# A minibinder at the surface of RNA 2',3'-cyclic phosphodiesterase

The target is a bacterial RNA 2',3'-cyclic phosphodiesterase, an enzyme that opens cyclic phosphates at the ends of RNA. The site is built from β-strands and neighbouring loops, where arginines and histidines lie among aromatic and aliphatic side chains.

Target sequence: MRTFIAIDLDESLKTALETLTGEFRPLAGSVRWVGKTGMHLTLKFLGEISETDAVRVSSALEEVAPRHRVFALVLEGTGAFPPGRSDPRVLWVGVVPGPPLLALQEDVEREMEKLGFEREKRRFHPHLTLGRVKFPSRLDLLVQELEKHRAEKFGEMSVRKFTFFQSTLKPSGAEYTVLKELGLA

Starting minibinder, 66 residues: RRINPEDPRDLERLKREVRRHAKSLTDAYAFLEAYFRRLGQAEEVDALPDDFFDEIDQIFFGADER

Predicted starting complex, target first:
Amino acid sequence: MRTFIAIDLDESLKTALETLTGEFRPLAGSVRWVGKTGMHLTLKFLGEISETDAVRVSSALEEVAPRHRVFALVLEGTGAFPPGRSDPRVLWVGVVPGPPLLALQEDVEREMEKLGFEREKRRFHPHLTLGRVKFPSRLDLLVQELEKHRAEKFGEMSVRKFTFFQSTLKPSGAEYTVLKELGLA
Amino acid sequence: RRINPEDPRDLERLKREVRRHAKSLTDAYAFLEAYFRRLGQAEEVDALPDDFFDEIDQIFFGADER
């Protein structure tokens, strides 16, 4: 089963992001915009794992959660990747890398490494994808609009839990099944 | 060999190929497009799940794209 560990956004923040992408939609026809079901901040990708490993992961995450208190997740700034170009491939909103978020992500990496999952080599750069460009194109107006919002706060939520998800691709798109919800202290 | 986007093992194999051949996000997207085109699956790139692309983006996100 294909799996990952993430913070699911609350409904009000998902609606705020849909409103934001609604402002961008007229500026580009070549973008596939991420829907509400895809609006999570992933802490770690585990890839394809066995059901036995999924049980081991769930048990380990039950030990992680009580070590972390409820904290605020803040969305701030929009951008495009690669940066500084008029032909981007990924459109994103930033997540402020506050100490509680970084501590949770590091603890997840450490505990998953004990189970045999390699640590991610790159530093954690929390962000949420708003959309992906389907084919290379010039998106000057969209890039200009994203730049106007590069320091704008789009909202925040209290993080009270994180979730162990299974990803299944269906004909209608990706379907995410909750394997475990883990409440913070 | 064809890629089945619904098969997690095919997605893991595809991820390994991207890590091996790409040095930037631009390279990764170009590699995916070329790979599927060679397999006669050009339309299937858009069928890849969002979490697969999220993983690819995370691998290459950063200043090394400048």

All structures and effects on binding here are computed predictions, presumably reasonable but not measured. Each mutant is made from, and compared with, the best design so far, called the current lead. Mutated positions always belong to the binder.

## Helix 3 and the start of helix 4

The first mutant changes A to K at position 47 in helix 3, where alanine grazes target L169. Bearing this substitution, the binder is predicted to bind more strongly, and the mutant becomes the current lead. The lysine finds no lasting partner on the target, so the contacts do not explain the gain.

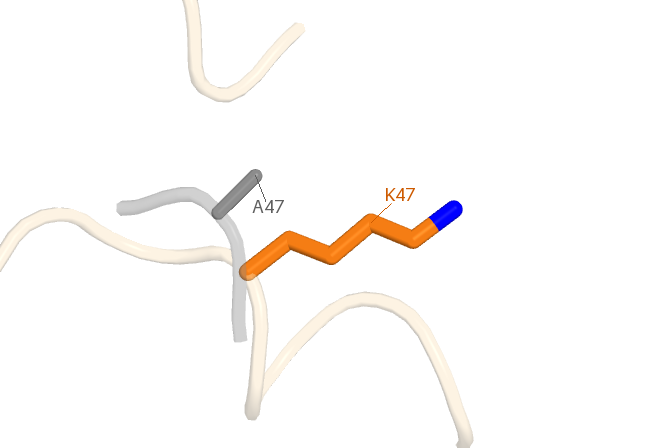
A to K at position 47, with the old side chain gray and the new one orange; target residues, blue in close-ups, are here too distant to be drawn. In every panel, a dashed line is a polar contact in that particular model; only those that persist from model to model count as bonds in the text.

In helix 4, D to S at position 50 comes with F to M at position 53. The aspartate forms salt bridges with target R32 and R132, and the phenylalanine rests against R132. In this mutant, the modelled association is weaker than in the current lead. Methionine still lies against target R132 and adds a backbone hydrogen bond, but serine only brushes target R132, A174 and Y176. The lost charge pairing is a plausible cause.

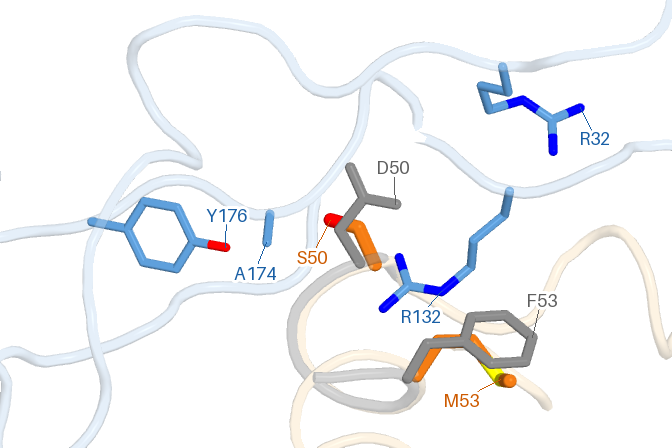
D to S at position 50 and F to M at position 53, with target R32, R132, A174 and Y176.

The next mutant carries D to S at position 50 alone, replacing the same partner of target R32 and R132. The mutation appears detrimental to predicted binding. Serine makes only glancing contact with target R132 and Y176. This change is thus enough to do harm in this background, probably because a short, neutral side chain cannot replace a carboxylate between two arginines.

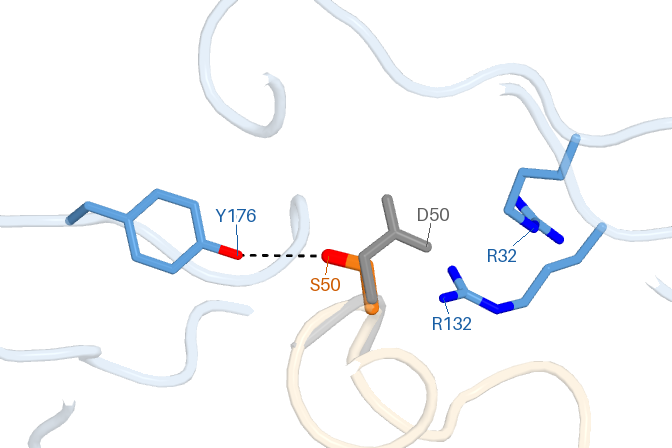
D to S at position 50, with target R32, R132 and Y176.

## Around the target's aromatic residues

R to E at position 16 is paired with F to P at position 61. The helix 1 arginine has no steady target contact, while the phenylalanine, in the loop after helix 4, nestles against target W92, H125 and H127. With these mutations, the binder is expected to hold the target far less firmly. Proline merely skims target R122. Loss of the aromatic packing is the likely reason, although a constrained backbone or the charge reversal could contribute.

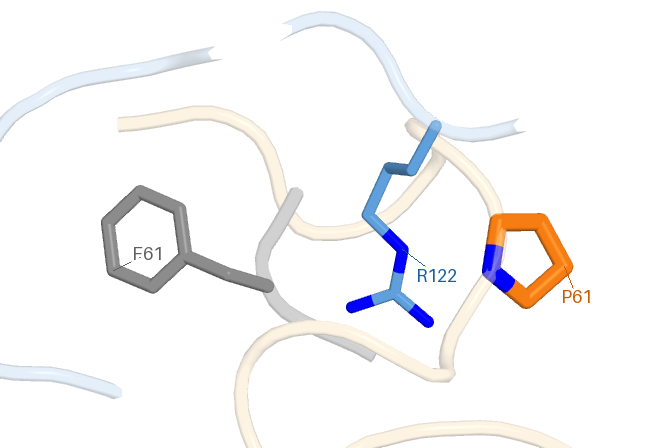
F to P at position 61 near target R122, with the old binder laid onto the new pose.

Another mutant combines K to E at position 23, a loop site with no settled target partner, and D to S at position 51 in helix 4. The aspartate pairs with target R2, hydrogen-bonds to target S167 and leans on target Y176. Affinity is estimated to be far lower than that of the current lead. Serine scarcely reaches target S167 and A174, suggesting that this niche needs the charge and reach of a carboxylate, though the two mutations are not tested separately.

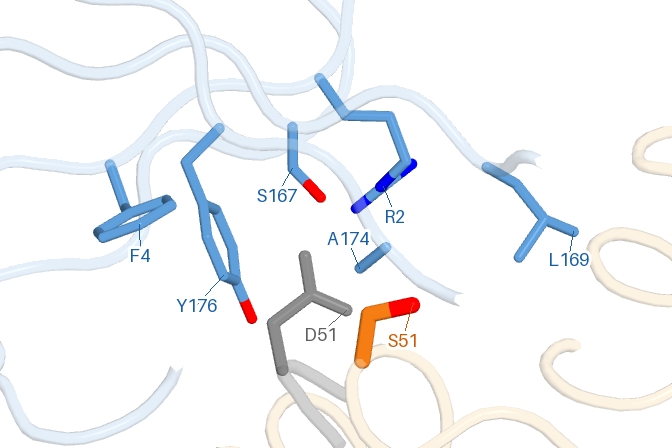
D to S at position 51, with target R2, F4, S167, L169, A174 and Y176.

Next come L to V at position 25 in helix 2 and G to N at position 62 in the terminal loop. Leucine sits against target F81, and glycine lightly touches target H125. Together the mutations have a roughly neutral influence on computed binding and are not kept. Valine meets target F81 and P82, while asparagine brushes target R122, R123 and H125. The smaller hydrophobic residue seems to do much the same job.

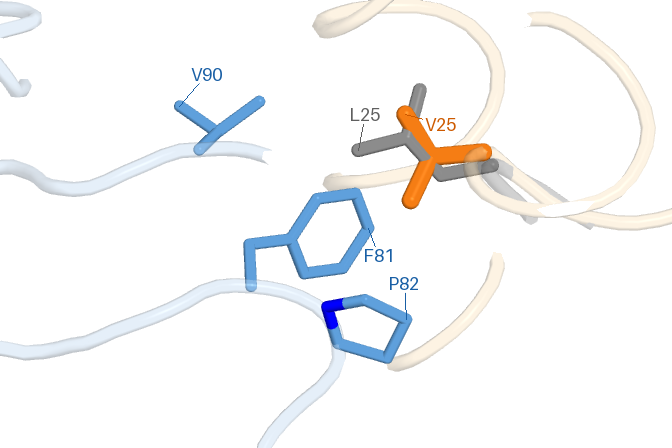
L to V at position 25, with target F81, P82 and V90 and the old binder laid onto the new pose.

L to I at position 11 in helix 1 accompanies T to Y at position 26 in helix 2. Leucine packs against target L169, and threonine just reaches target F81 and P82. Bearing both substitutions, the binder is predicted to bind less strongly. Tyrosine settles on target P82, but isoleucine only grazes target R2 and L169, and binder K15 comes close to the like charge of target R2. Looser packing and repulsion may outweigh the new aromatic contact.

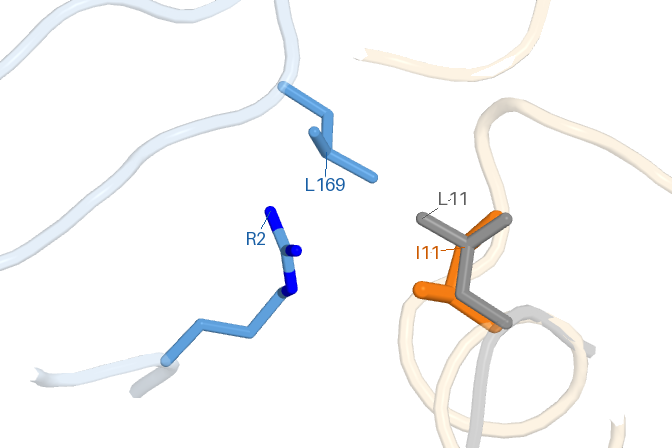
L to I at position 11, with target R2 and L169.

## Helix 4 along the target's strands

Within helix 4, F to D at position 53 is combined with E to V at position 55. The original residues lie against target R132 and F45, respectively. In this mutant, the computed association is far weaker than in the current lead. No reliable bound arrangement emerges, so new contacts cannot be described. Losing an aromatic side chain while introducing valine, a poor helix former, may unsettle this part of the binder.

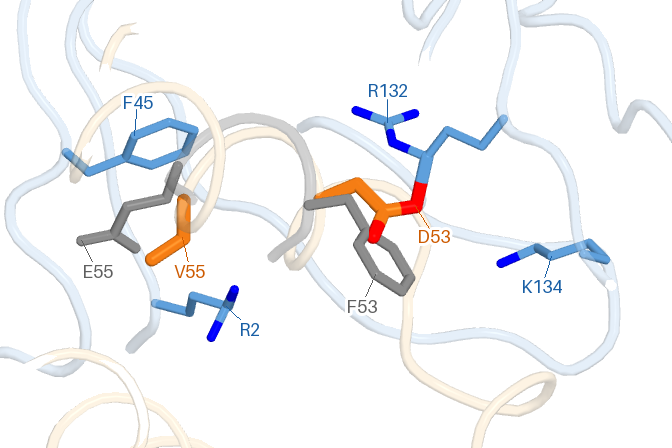
F to D at position 53 and E to V at position 55, with target R2, F45, R132 and K134.

The following mutant has L to S at position 11 and D to R at position 57. Leucine contacts target L169, while the helix 4 aspartate hydrogen-bonds to target T129 and forms a salt bridge with target R132. The pair appears severely detrimental to predicted binding, and the binder cannot be placed with confidence. An arginine facing target R132 would plausibly be repelled, and serine would give up hydrophobic packing, but their shares are unknown.

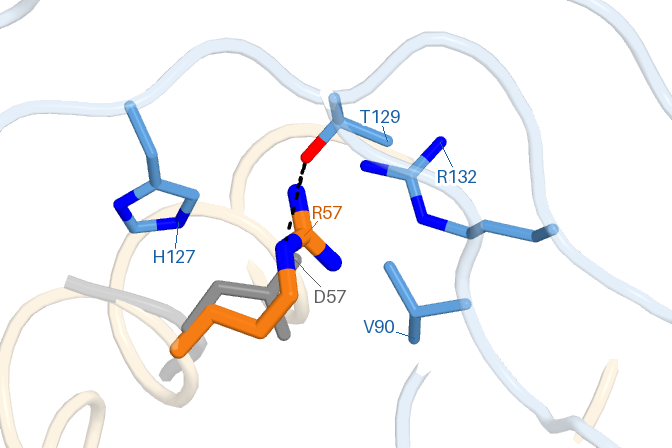
D to R at position 57, with target V90, H127, T129 and R132.

Further along, Q to R at position 58 joins F to I at position 61. Glutamine hydrogen-bonds to the backbone of target T42 and lies against target F45 and F124; phenylalanine contacts target W92, H125 and H127. With these mutations, the binder is expected to hold the target more firmly, and both enter the current lead.

Arginine preserves the glutamine's contacts and adds a salt bridge to target E120, while isoleucine packs against target F81 and H125. Elsewhere, binder E12 pairs with target R2. Either mutation could be responsible. Unlike the earlier proline, isoleucine maintains packing against the target's rings, which suggests that position 61 needs hydrophobic bulk but not necessarily a ring of its own.

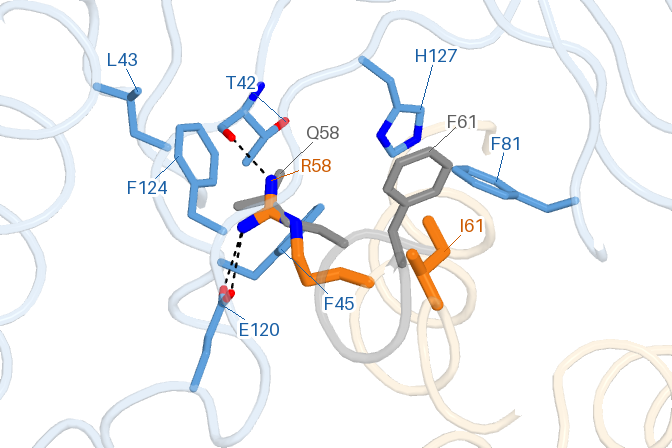
Q to R at position 58 and F to I at position 61, with target T42, F45, F81, E120, F124 and H127.

R to A at position 9 is then tried with R to E at position 58. The first arginine, in helix 1, rests on target E48; the second engages target T42, F45, E120 and F124. Estimated affinity is lower than that of the current lead. Alanine hardly reaches target E48, and glutamate retains only target F45. Both mutations shed contacts, and an acid near target E120 is probably unwelcome.

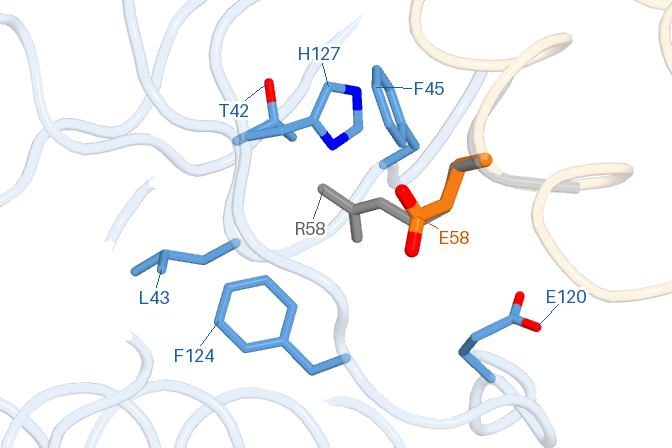
R to E at position 58, with target T42, L43, F45, E120, F124 and H127.

P to L at position 5, where a loop proline grazes target L169, comes with R to Q at position 58, replacing the salt-bridge partner of target E120. The combination is about neutral for modelled binding and is not carried forward. Leucine packs against target L169, and glutamine keeps target F45 while hydrogen-bonding to E120. A neutral hydrogen-bond donor may therefore suffice at position 58, unless the leucine is masking a loss.

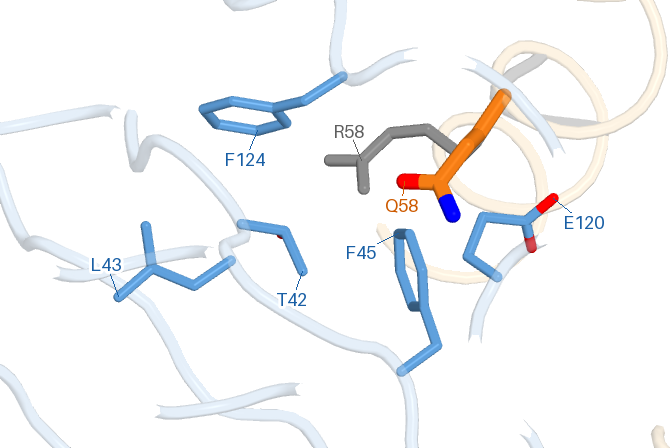
R to Q at position 58, with target T42, L43, F45, E120 and F124.

## The binder's ends and the target's arginines

E to G at position 6 now accompanies D to S at position 50. The loop glutamate leans on target L169; in the current lead, the aspartate contacts target V34 and pairs with target R132. Bearing these substitutions, the binder is predicted to bind more strongly, and the mutant becomes the current lead.

Glycine only skims target L169, while serine hydrogen-bonds to target R132. Binder P8, D51 and E65 gain contacts with target M1, R2 and P82, respectively. The contrast with the earlier serine mutants may reflect context: here the aspartate has no bridge to target R32 to lose, and serine finds a hydrogen bond. Glycine might also let the loop relax, so neither mutation can claim the gain alone.

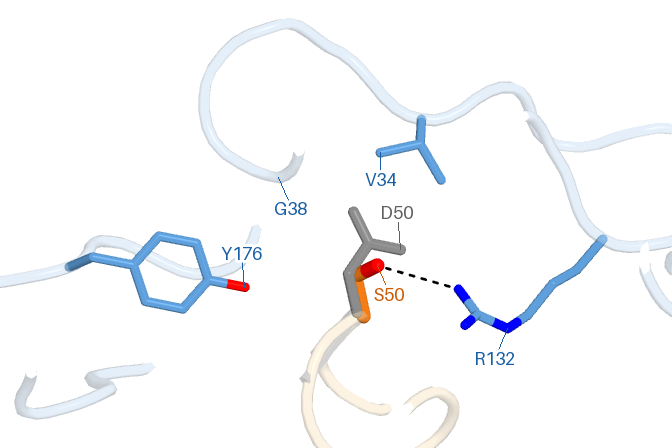
D to S at position 50, with target V34, G38, R132 and Y176.

P to A at position 8 is paired with A to L at position 63. The helix 1 proline fits against target M1, R2 and E48, and the loop alanine brushes target R122. In this mutant, the predicted association is weaker than in the current lead. Leucine makes fuller contact with target R122, but the new alanine misses target M1, and binder P49 and E65 lose their packing. These scattered losses may outweigh the local gain.

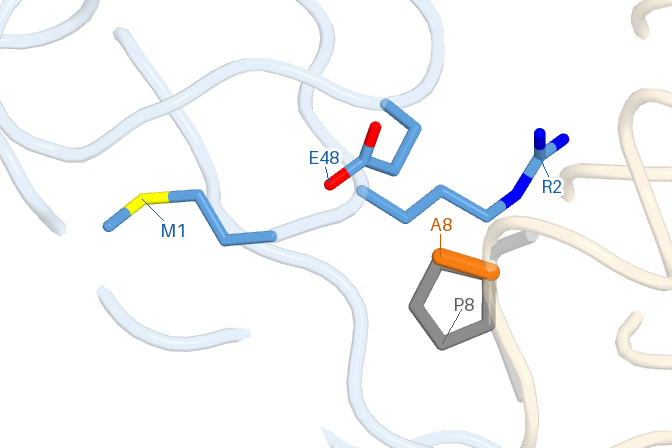
P to A at position 8, with target M1, R2 and E48.

A single mutation, E to Q at position 33, replaces the helix 2 glutamate that pairs with target R89. It appears largely inconsequential for computed binding and is not retained. Glutamine hydrogen-bonds to the backbone of target K134 instead, which may compensate for the missing salt bridge.

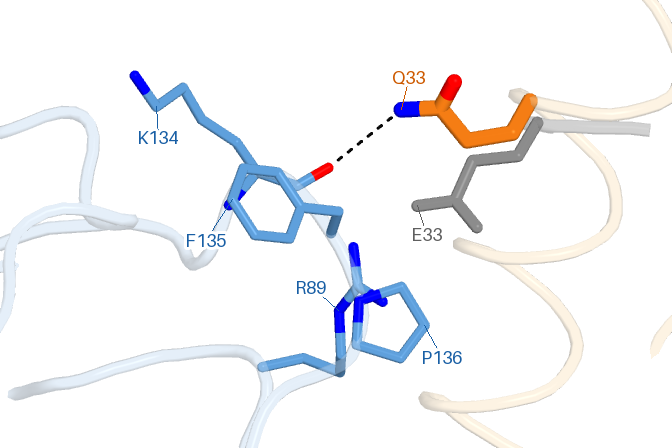
E to Q at position 33, with target R89, K134, F135 and P136.

E to R at position 33 is combined with D to S at position 54. The glutamate pairs with target R89, while the helix 4 aspartate lies against target F45 and forms a salt bridge with target R132. With these mutations, the binder is expected to hold the target far less firmly. The new arginine faces the like charge of target R89. Serine keeps target F45 but offers R132 only a hydrogen bond, and binder D51 loses contacts with target F4 and Y176. Repulsion and weakened charge pairing may both contribute.

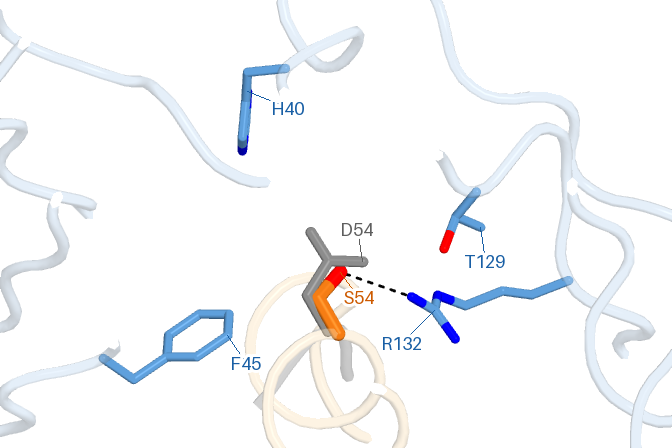
D to S at position 54, with target H40, F45, T129 and R132.

## The interface as a whole

The best design carries E to G at position 6, A to K at position 47, D to S at position 50, Q to R at position 58 and F to I at position 61. It is predicted to bind far better than the starting design, with a confidently modelled interface.

Final sequence: RRINPGDPRDLERLKREVRRHAKSLTDAYAFLEAYFRRLGQAEEVDKLPSDFFDEIDRIFIGADER

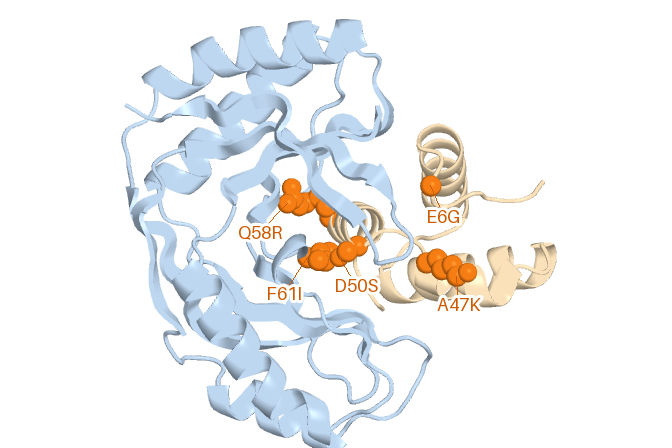
The final complex, with the target pale blue, the binder pale orange and side chains that differ from the start as orange spheres.

The predictions favor an acidic helix 4 laid against the target's arginines. Binder D51 and E55 pair with target R2, while binder D54 and D57 pair with target R132, against which binder F53 also rests. Position 50 depends on context, with serine favored only in a mutant where it hydrogen-bonds to target R132. Position 58 suits a long hydrogen-bond donor, arginine or glutamine, near target F45 and E120.

Around this helix, the predictions favor hydrophobic packing: proline at position 8, leucine at 11, leucine or valine at 25, and isoleucine or phenylalanine at 61. Position 33 accepts glutamate or glutamine. Lysine at 47 is favored for reasons the contacts do not reveal.

The changes to avoid, inferred from paired mutations, are positive charge at 33 or 57, an acid at 58, serine in place of the aspartates at 51 or 54, proline at 61, and aspartate at 53 together with valine at 55.